# Designing a minibinder for aryl-sulfate sulfotransferase

The target is aryl-sulfate sulfotransferase from Phyllobacteriaceae.

Target sequence: MNGPAGPAPQSGSPQSGSIVRKRSISIRGHATSFSLEDAFFEIVEAIARQRGISLAALVAEIDDNRDKRANLSSALRLHALEWVKSGGRIEE

Starting binder sequence: SEIERLVAELEGRGLDVETFVEAARALRRFKRPHALFKGMVDQVRDQSGVEITPEITARFERLFELLQAEQ

Predicted starting complex, target first:
């Protein structure tokens, strides 16, 4: 358990991006949640930025087109990995 | 090669590692490729339905290291 005035976050650590966080967004008027590592979430955000659409719009597209065997978190992760394989880059 | 051996071992356990290998190669261009490692293994589990033991994780760790150093 982190102390309230403890050390600064380790935002620069390579391992910090692997923390899985539950995230919630609104899709078509419904709260939708998924669990995704920070590093994967950054990729999903980068894809939305590159396409000029909102994060919610991208997630809705992926949710609409996902393989029935994959839950939303897995579909988002797969989409991120496919984008990376095709030459996608994060501007950092 | 060791990469081919590790791939064959993992596939022999019912794991589909093609996406892992291709993604790991592409991640050489990223600042923090290791941050995606656990999620990549989780994706293999989700696609294959096979339990990921610590032994299997160690195989993926070695494979990932080799793919990062490839060239």
């Amino acid at each position: 358990m982190n102390g309230p005035a403890g050390p600064a976050p380790q935002s620069g650590s390579p391992q910090s991006g692997s923390i899985v966080r539950k995230r919630s967004i609104s899709i078509r008027g419904h709260a939708t949640s998924f669990s995704l590592e920070d590093a994967f979430f950054e990729i999903v955000e980068a894809i939305a930025r590159q396409r000029g659409i909102s994060l919610a719009a991208l997630v809705a597209e992926i949710d609409d087109n996902r393989d029935k065997r994959a839950n939303l978190s897995s579909a988002l992760r797969l989409h991120a990995l496919e984008w990376v394989k095709s030459g996608g880059r994060i501007e950092e | 090669s060791e990469i081919e051996r590790l791939v064959a071992e993992l596939e022999g356990r019912g794991l589909d590692v093609e996406t892992f290998v291709e993604a790991a190669r592409a991640l050489r261009r990223f600042k923090r490729p290791h941050a995606l490692f656990k999620g990549m293994v989780d994706q293999v589990r989700d696609q294959s339905g096979v339990e990921i033991t610590p032994e299997i994780t160690a195989r993926f760790e070695r494979l990932f290291e080799l793919l990062q150093a490839e060239q």

Every structure and outcome here is a computational prediction, not an assay result.

## 1. K to P at position 38

The binder's K38, in helix 3, only grazes target E37. Introduce proline and what you get is essentially no shift in predicted binding. P38 brushes target S18 and E37, so neither side chain seems to contribute much. The starting sequence remains the working design.

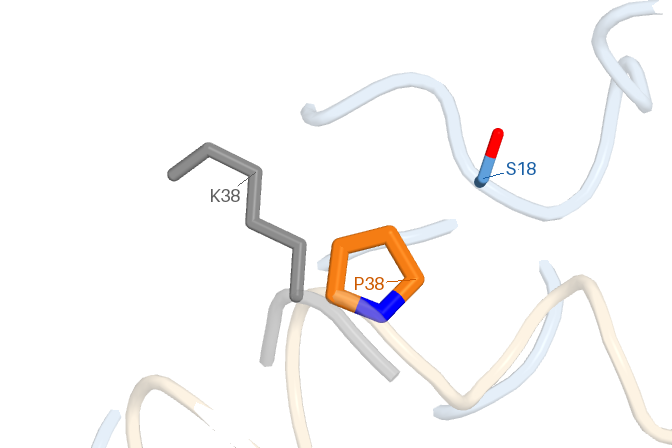
K to P at position 38 beside target S18, with the old side chain gray, the new one orange and the target's residues blue. Throughout, dashed lines are the polar contacts of just the one model drawn; the text goes by what most predictions agree on, which may be fewer bonds.

## 2. G to I at position 39

The binder's G39, in helix 3, makes a backbone hydrogen bond to target E37. The predicted effect of isoleucine is strongly unfavorable for binding. No reliable bound arrangement emerges, perhaps because a branched side chain cannot fit where the backbone comes so close. The mutation is dropped.

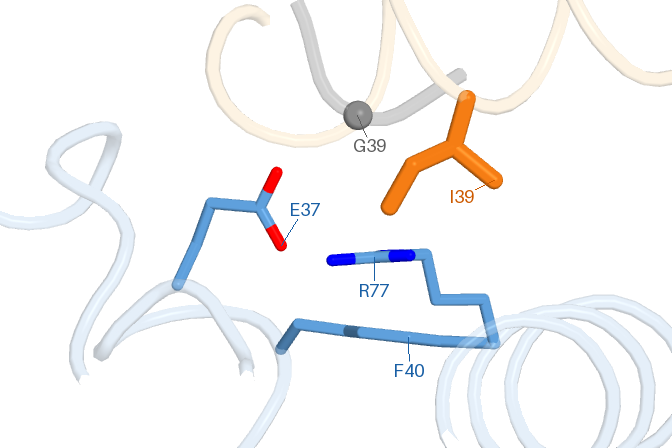
G to I at position 39, with target E37, F40 and R77.

## 3. R to P at position 32, A to S at position 35

The binder's loop residue R32 hydrogen-bonds to the target's S16 and S13 backbone and forms a salt bridge with its E42. Binder A35, in helix 3, rests on target G17. Here's the takeaway for this pair: predicted binding deteriorates.

P32 only skims target P14, S35 stays against G17, and binder M40 loses target L81. The missing polar contacts may explain it, though the mutations' effects can't be separated. Neither is kept.

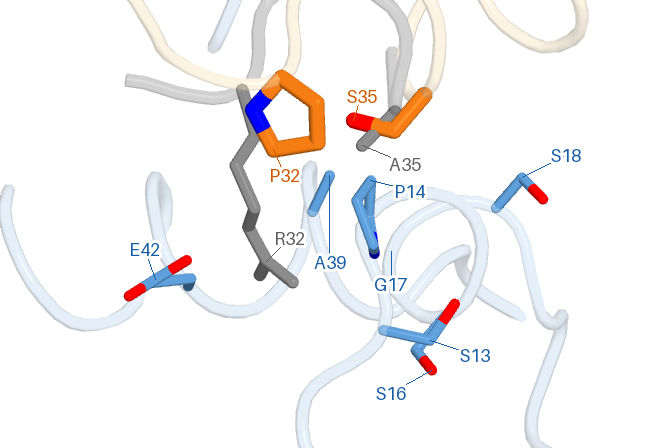
R to P at position 32 and A to S at position 35, with target S13, P14, S16, G17 and E42.

## 4. L to F at position 36

In helix 3, binder L36 sits against target A39, F40 and I43. The phenylalanine variant is predicted to bind better than the working design, and replaces it. F36 touches the same residues, and binder T19 gains a hydrogen bond to target K85. The larger aromatic ring probably fills this hydrophobic patch more fully.

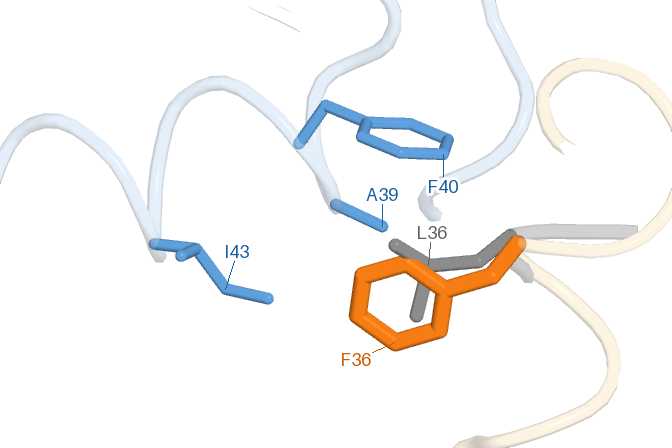
L to F at position 36, with target A39, F40 and I43.

## 5. K to R at position 31

The binder's loop residue K31 scarcely reaches target E92. Swap in arginine and you get about the same computed binding. R31 forms a salt bridge with E92, but pairing with the target's last, probably mobile residue may be worth little. K31 stays.

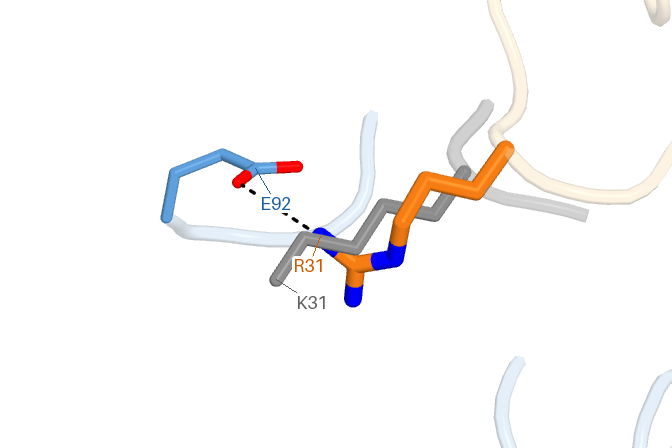
K to R at position 31, with target E92.

## 6. F to L at position 36, K to E at position 38

In binder helix 3, F36 covers target A39, F40 and I43, while K38 grazes E37. The pair's modelled effect is highly unfavorable for binding, and both mutations are discarded.

L36 keeps those partners and E38 brushes target S18. Binder D46 gains a salt bridge with target R77, but binder T19 and F30 lose their contacts with target K85 and I43, respectively. Losing the ring and placing a negative charge near target E37 may both hurt.

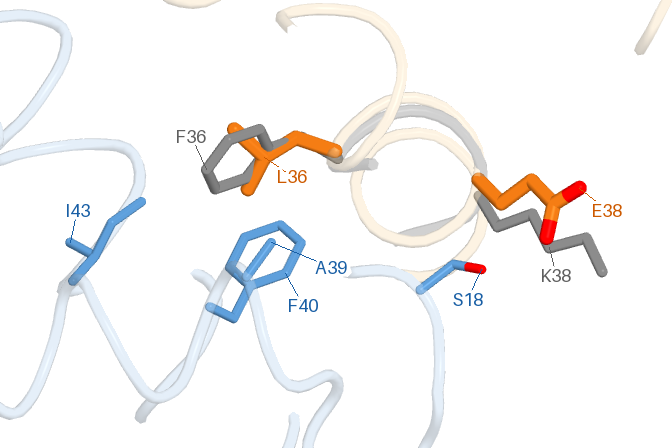
F to L at position 36 and K to E at position 38, with target S18, A39, F40 and I43.

## 7. A to G at position 26

Binder A26, in helix 2, leans on target V84. The takeaway for glycine: predicted binding improves, and G26 joins the working design.

G26 hardly meets V84, but binder A23 now contacts target L81, and binder A35 reaches target S18. Binder T19 loses its hydrogen bond to target K85. Glycine usually destabilizes helices, but here removing a methyl group may let the surfaces settle together.

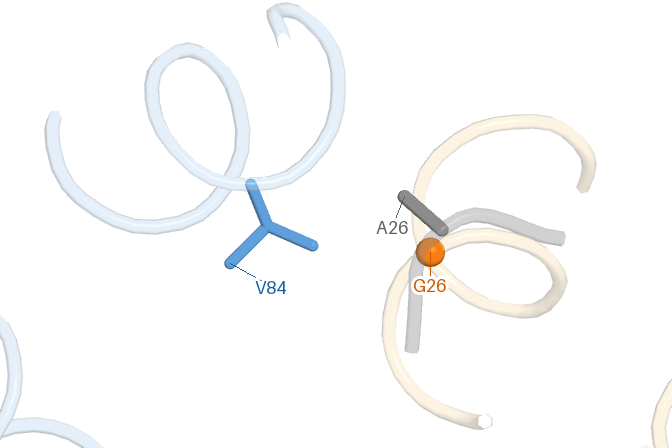
A to G at position 26, with target V84.

## 8. R to Y at position 29, R to E at position 32

Binder R29, in helix 2, hydrogen-bonds to the target backbone at V84 and G88, and lies against G87 and the like-charged R89. In the binder's loop, R32 now only skims target S16 and G17. This variant is expected to bind better than the working design, so both mutations carry forward.

Y29 rests on target R89, E32 hydrogen-bonds to the target's G17 backbone, and binder F30 gains target W83 and R89. Relieved repulsion and the new hydrogen bond are both plausible causes.

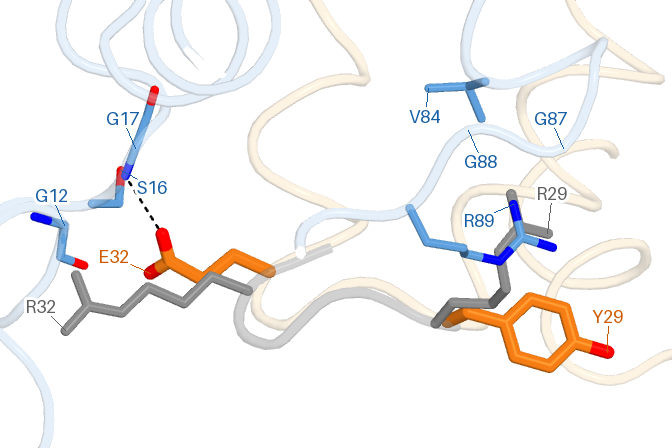
R to Y at position 29 and R to E at position 32, with target S16, G17, V84, G88 and R89.

## 9. D to T at position 46

Binder D46, in helix 3, hydrogen-bonds to target S74. Introduce threonine and you get no real shift in predicted binding. T46 makes only glancing contact with S74, suggesting that the hydrogen bond adds little. The working design keeps D46.

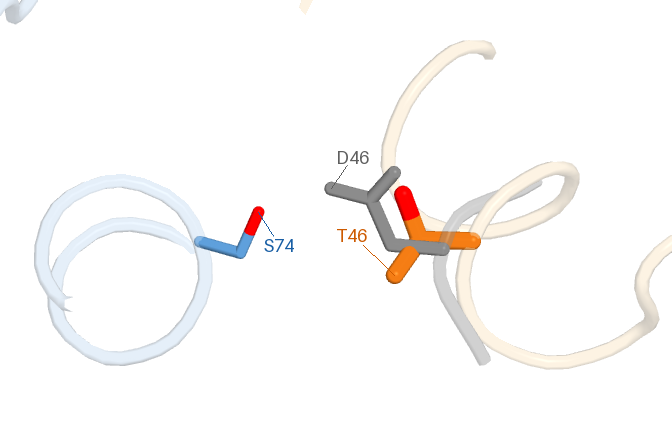
D to T at position 46, with target S74.

## 10. E to Y at position 22

Binder E22, in helix 2, lies against target K85. Tyrosine's computed effect is roughly neutral for binding. Y22 meets the same lysine, so this contact seems not to need a negative charge. E22 is retained.

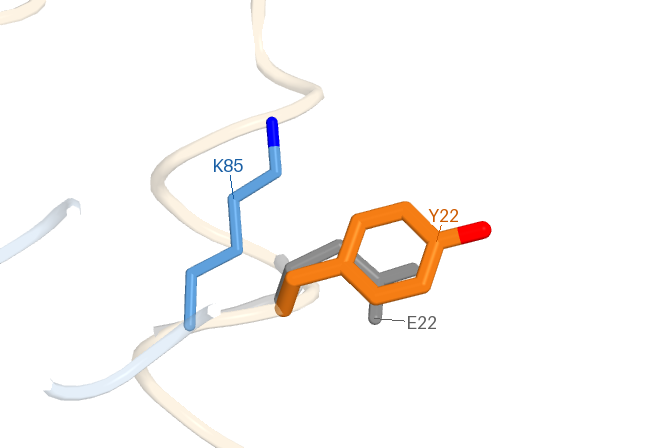
E to Y at position 22, with target K85.

## 11. G to W at position 26

Binder G26 lightly brushes target V84 and R89. Here's the takeaway for tryptophan: predicted binding deteriorates sharply, so glycine stays.

W26 presses on target V84, K85 and R89, and binder T19 also meets K85, but binder F30 loses target W83. Despite its added contacts, the bulky ring probably wedges helix 2 away from its best fit.

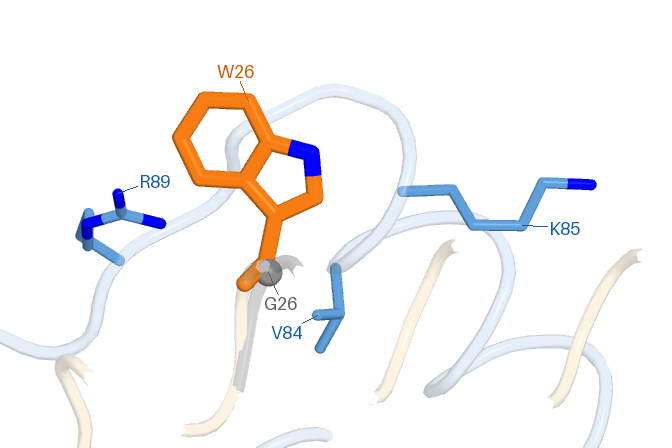
G to W at position 26, with target V84, K85 and R89.

## 12. G to Y at position 26

Tyrosine now replaces the same binder glycine beside target V84 and R89. This variant is predicted to bind far worse than the working design and is set aside. Y26 contacts target K85, and binder F30 again loses target W83. With glycine ahead of alanine and well ahead of both aromatics, space here looks tight.

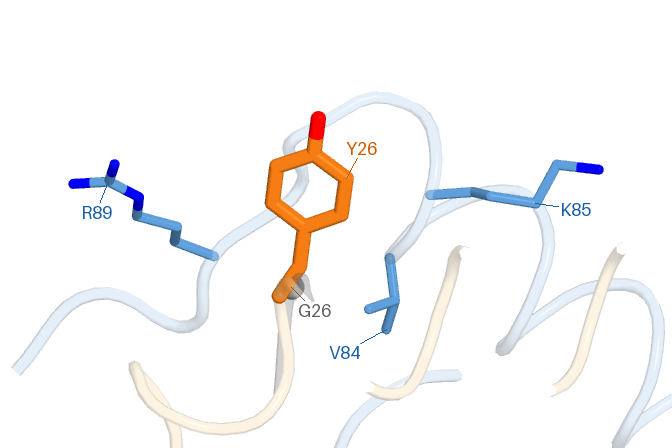
G to Y at position 26, with target V84, K85 and R89.

## 13. F to V at position 30

The binder's loop residue F30 nestles among target I43, W83, V84, R89 and I90. Put in valine and you get a steep decline in modelled binding. V30 holds no lasting contact with the target, probably because it is too short to reach this largely hydrophobic pocket. F30 stays.

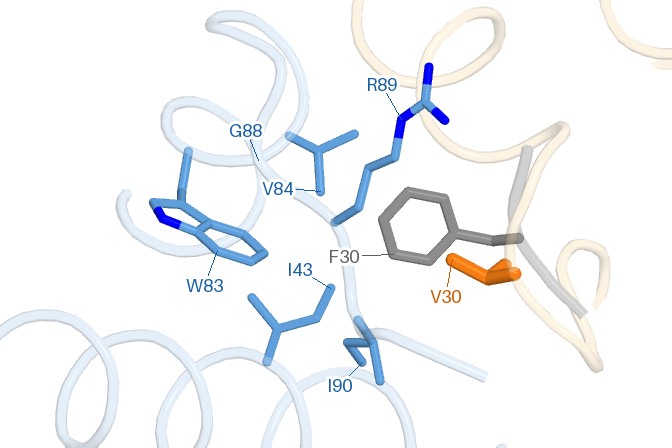
F to V at position 30, with target I43, W83, V84, R89 and I90.

## 14. G to Q at position 39, Q to T at position 43

In binder helix 3, G39 now grazes target E37, F40 and R77, while Q43 lies along target L78 and L81. The predicted effect is strongly unfavorable for binding, and neither mutation is kept.

Q39 presses against target F40, R77 and L81, while T43 scarcely reaches L81. Binder F36 gains L81, but binder A23, F30 and D46 lose their respective contacts with target L81, R89 and S74. Crowding at 39 would echo the isoleucine result, though shortening residue 43 may also matter.

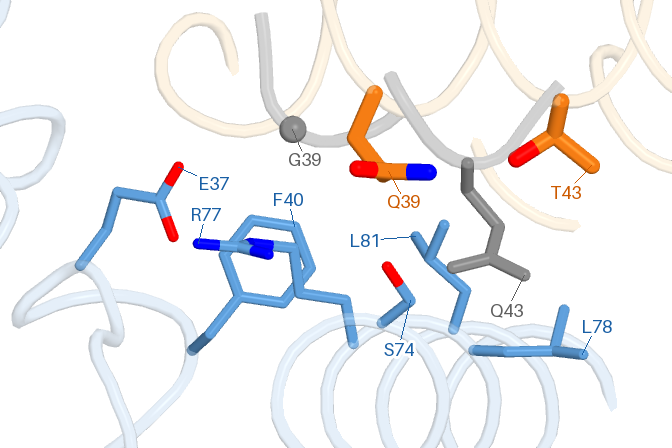
G to Q at position 39 and Q to T at position 43, with target F40, R77, L78 and L81.

## 15. Y to E at position 29, E to L at position 32

Binder Y29 rests on target R89, and binder E32 hydrogen-bonds to the target's G17 backbone. The takeaway for this pair: computed binding weakens, so both mutations are dropped.

E29 still touches R89 but forms no salt bridge, and L32 merely brushes G17. The cost could come from the lost ring, the lost hydrogen bond or both.

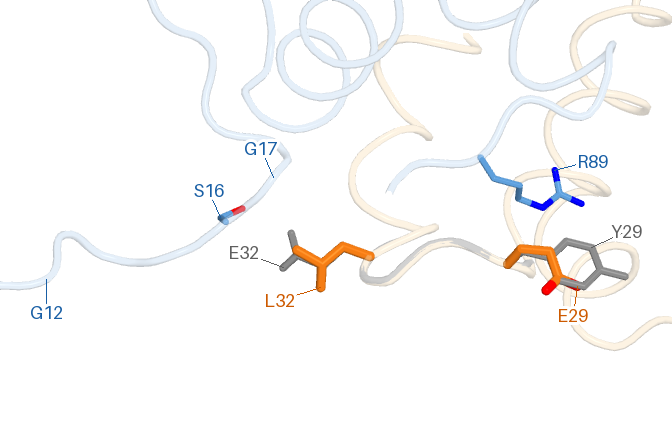
Y to E at position 29 and E to L at position 32, with target G17 and R89.

## 16. F to L at position 36

Binder F36, against target A39, F40 and I43, now reverts to leucine alone. The variant is predicted to bind worse than the working design, so F36 stays. L36 keeps A39 and F40 but loses I43, supporting the idea that the ring spans this patch better.

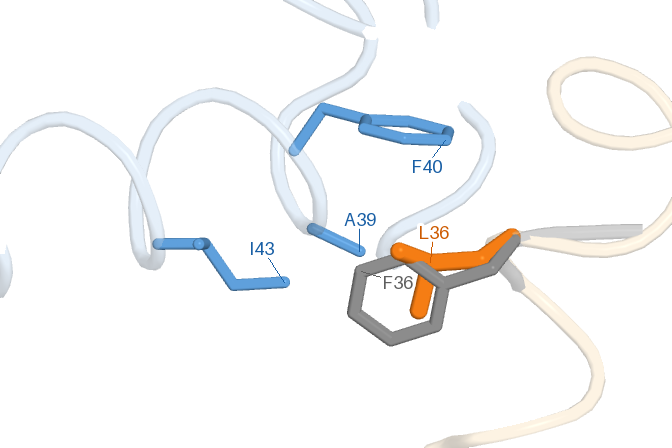
F to L at position 36, with target A39, F40 and I43.

## What this target wants from a binder

The best overall is design 8, predicted to bind far better than the start, with a confidently modelled interface. It carries A to G at position 26, R to Y at position 29, R to E at position 32 and L to F at position 36.

Final sequence: SEIERLVAELEGRGLDVETFVEAARGLRYFKEPHAFFKGMVDQVRDQSGVEITPEITARFERLFELLQAEQ

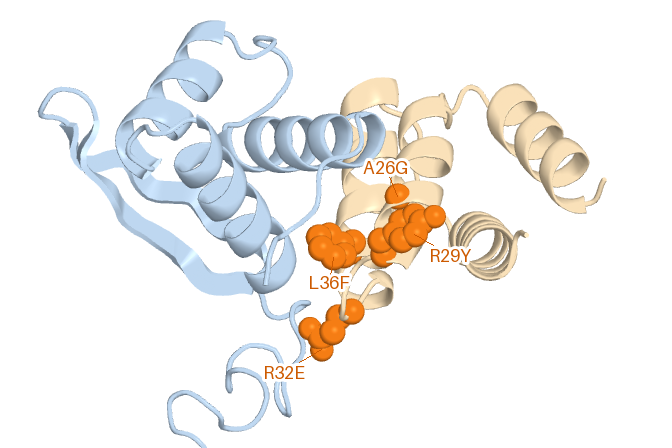
The final complex, with the target pale blue, the binder pale orange and side chains that differ from the start as orange spheres.

The predictions favor two aromatic anchors on the binder: F30 in the pocket around target I43, W83, V84 and I90, and F36 on target A39, F40 and I43. Binder A23, M40 and Q43 add packing around target L81. Y29 and E32 are favored as a pair, setting an uncharged ring against target R89 and a hydrogen-bond partner by target G17.

The predictions also favor glycine at binder positions 26 and 39, where the target seems to leave little room. The single mutations at binder positions 22, 31, 38 and 46 make little difference. Avoid shrinking either anchor or adding bulk at either glycine and, more tentatively, avoid a negative charge at binder position 38, near target E37.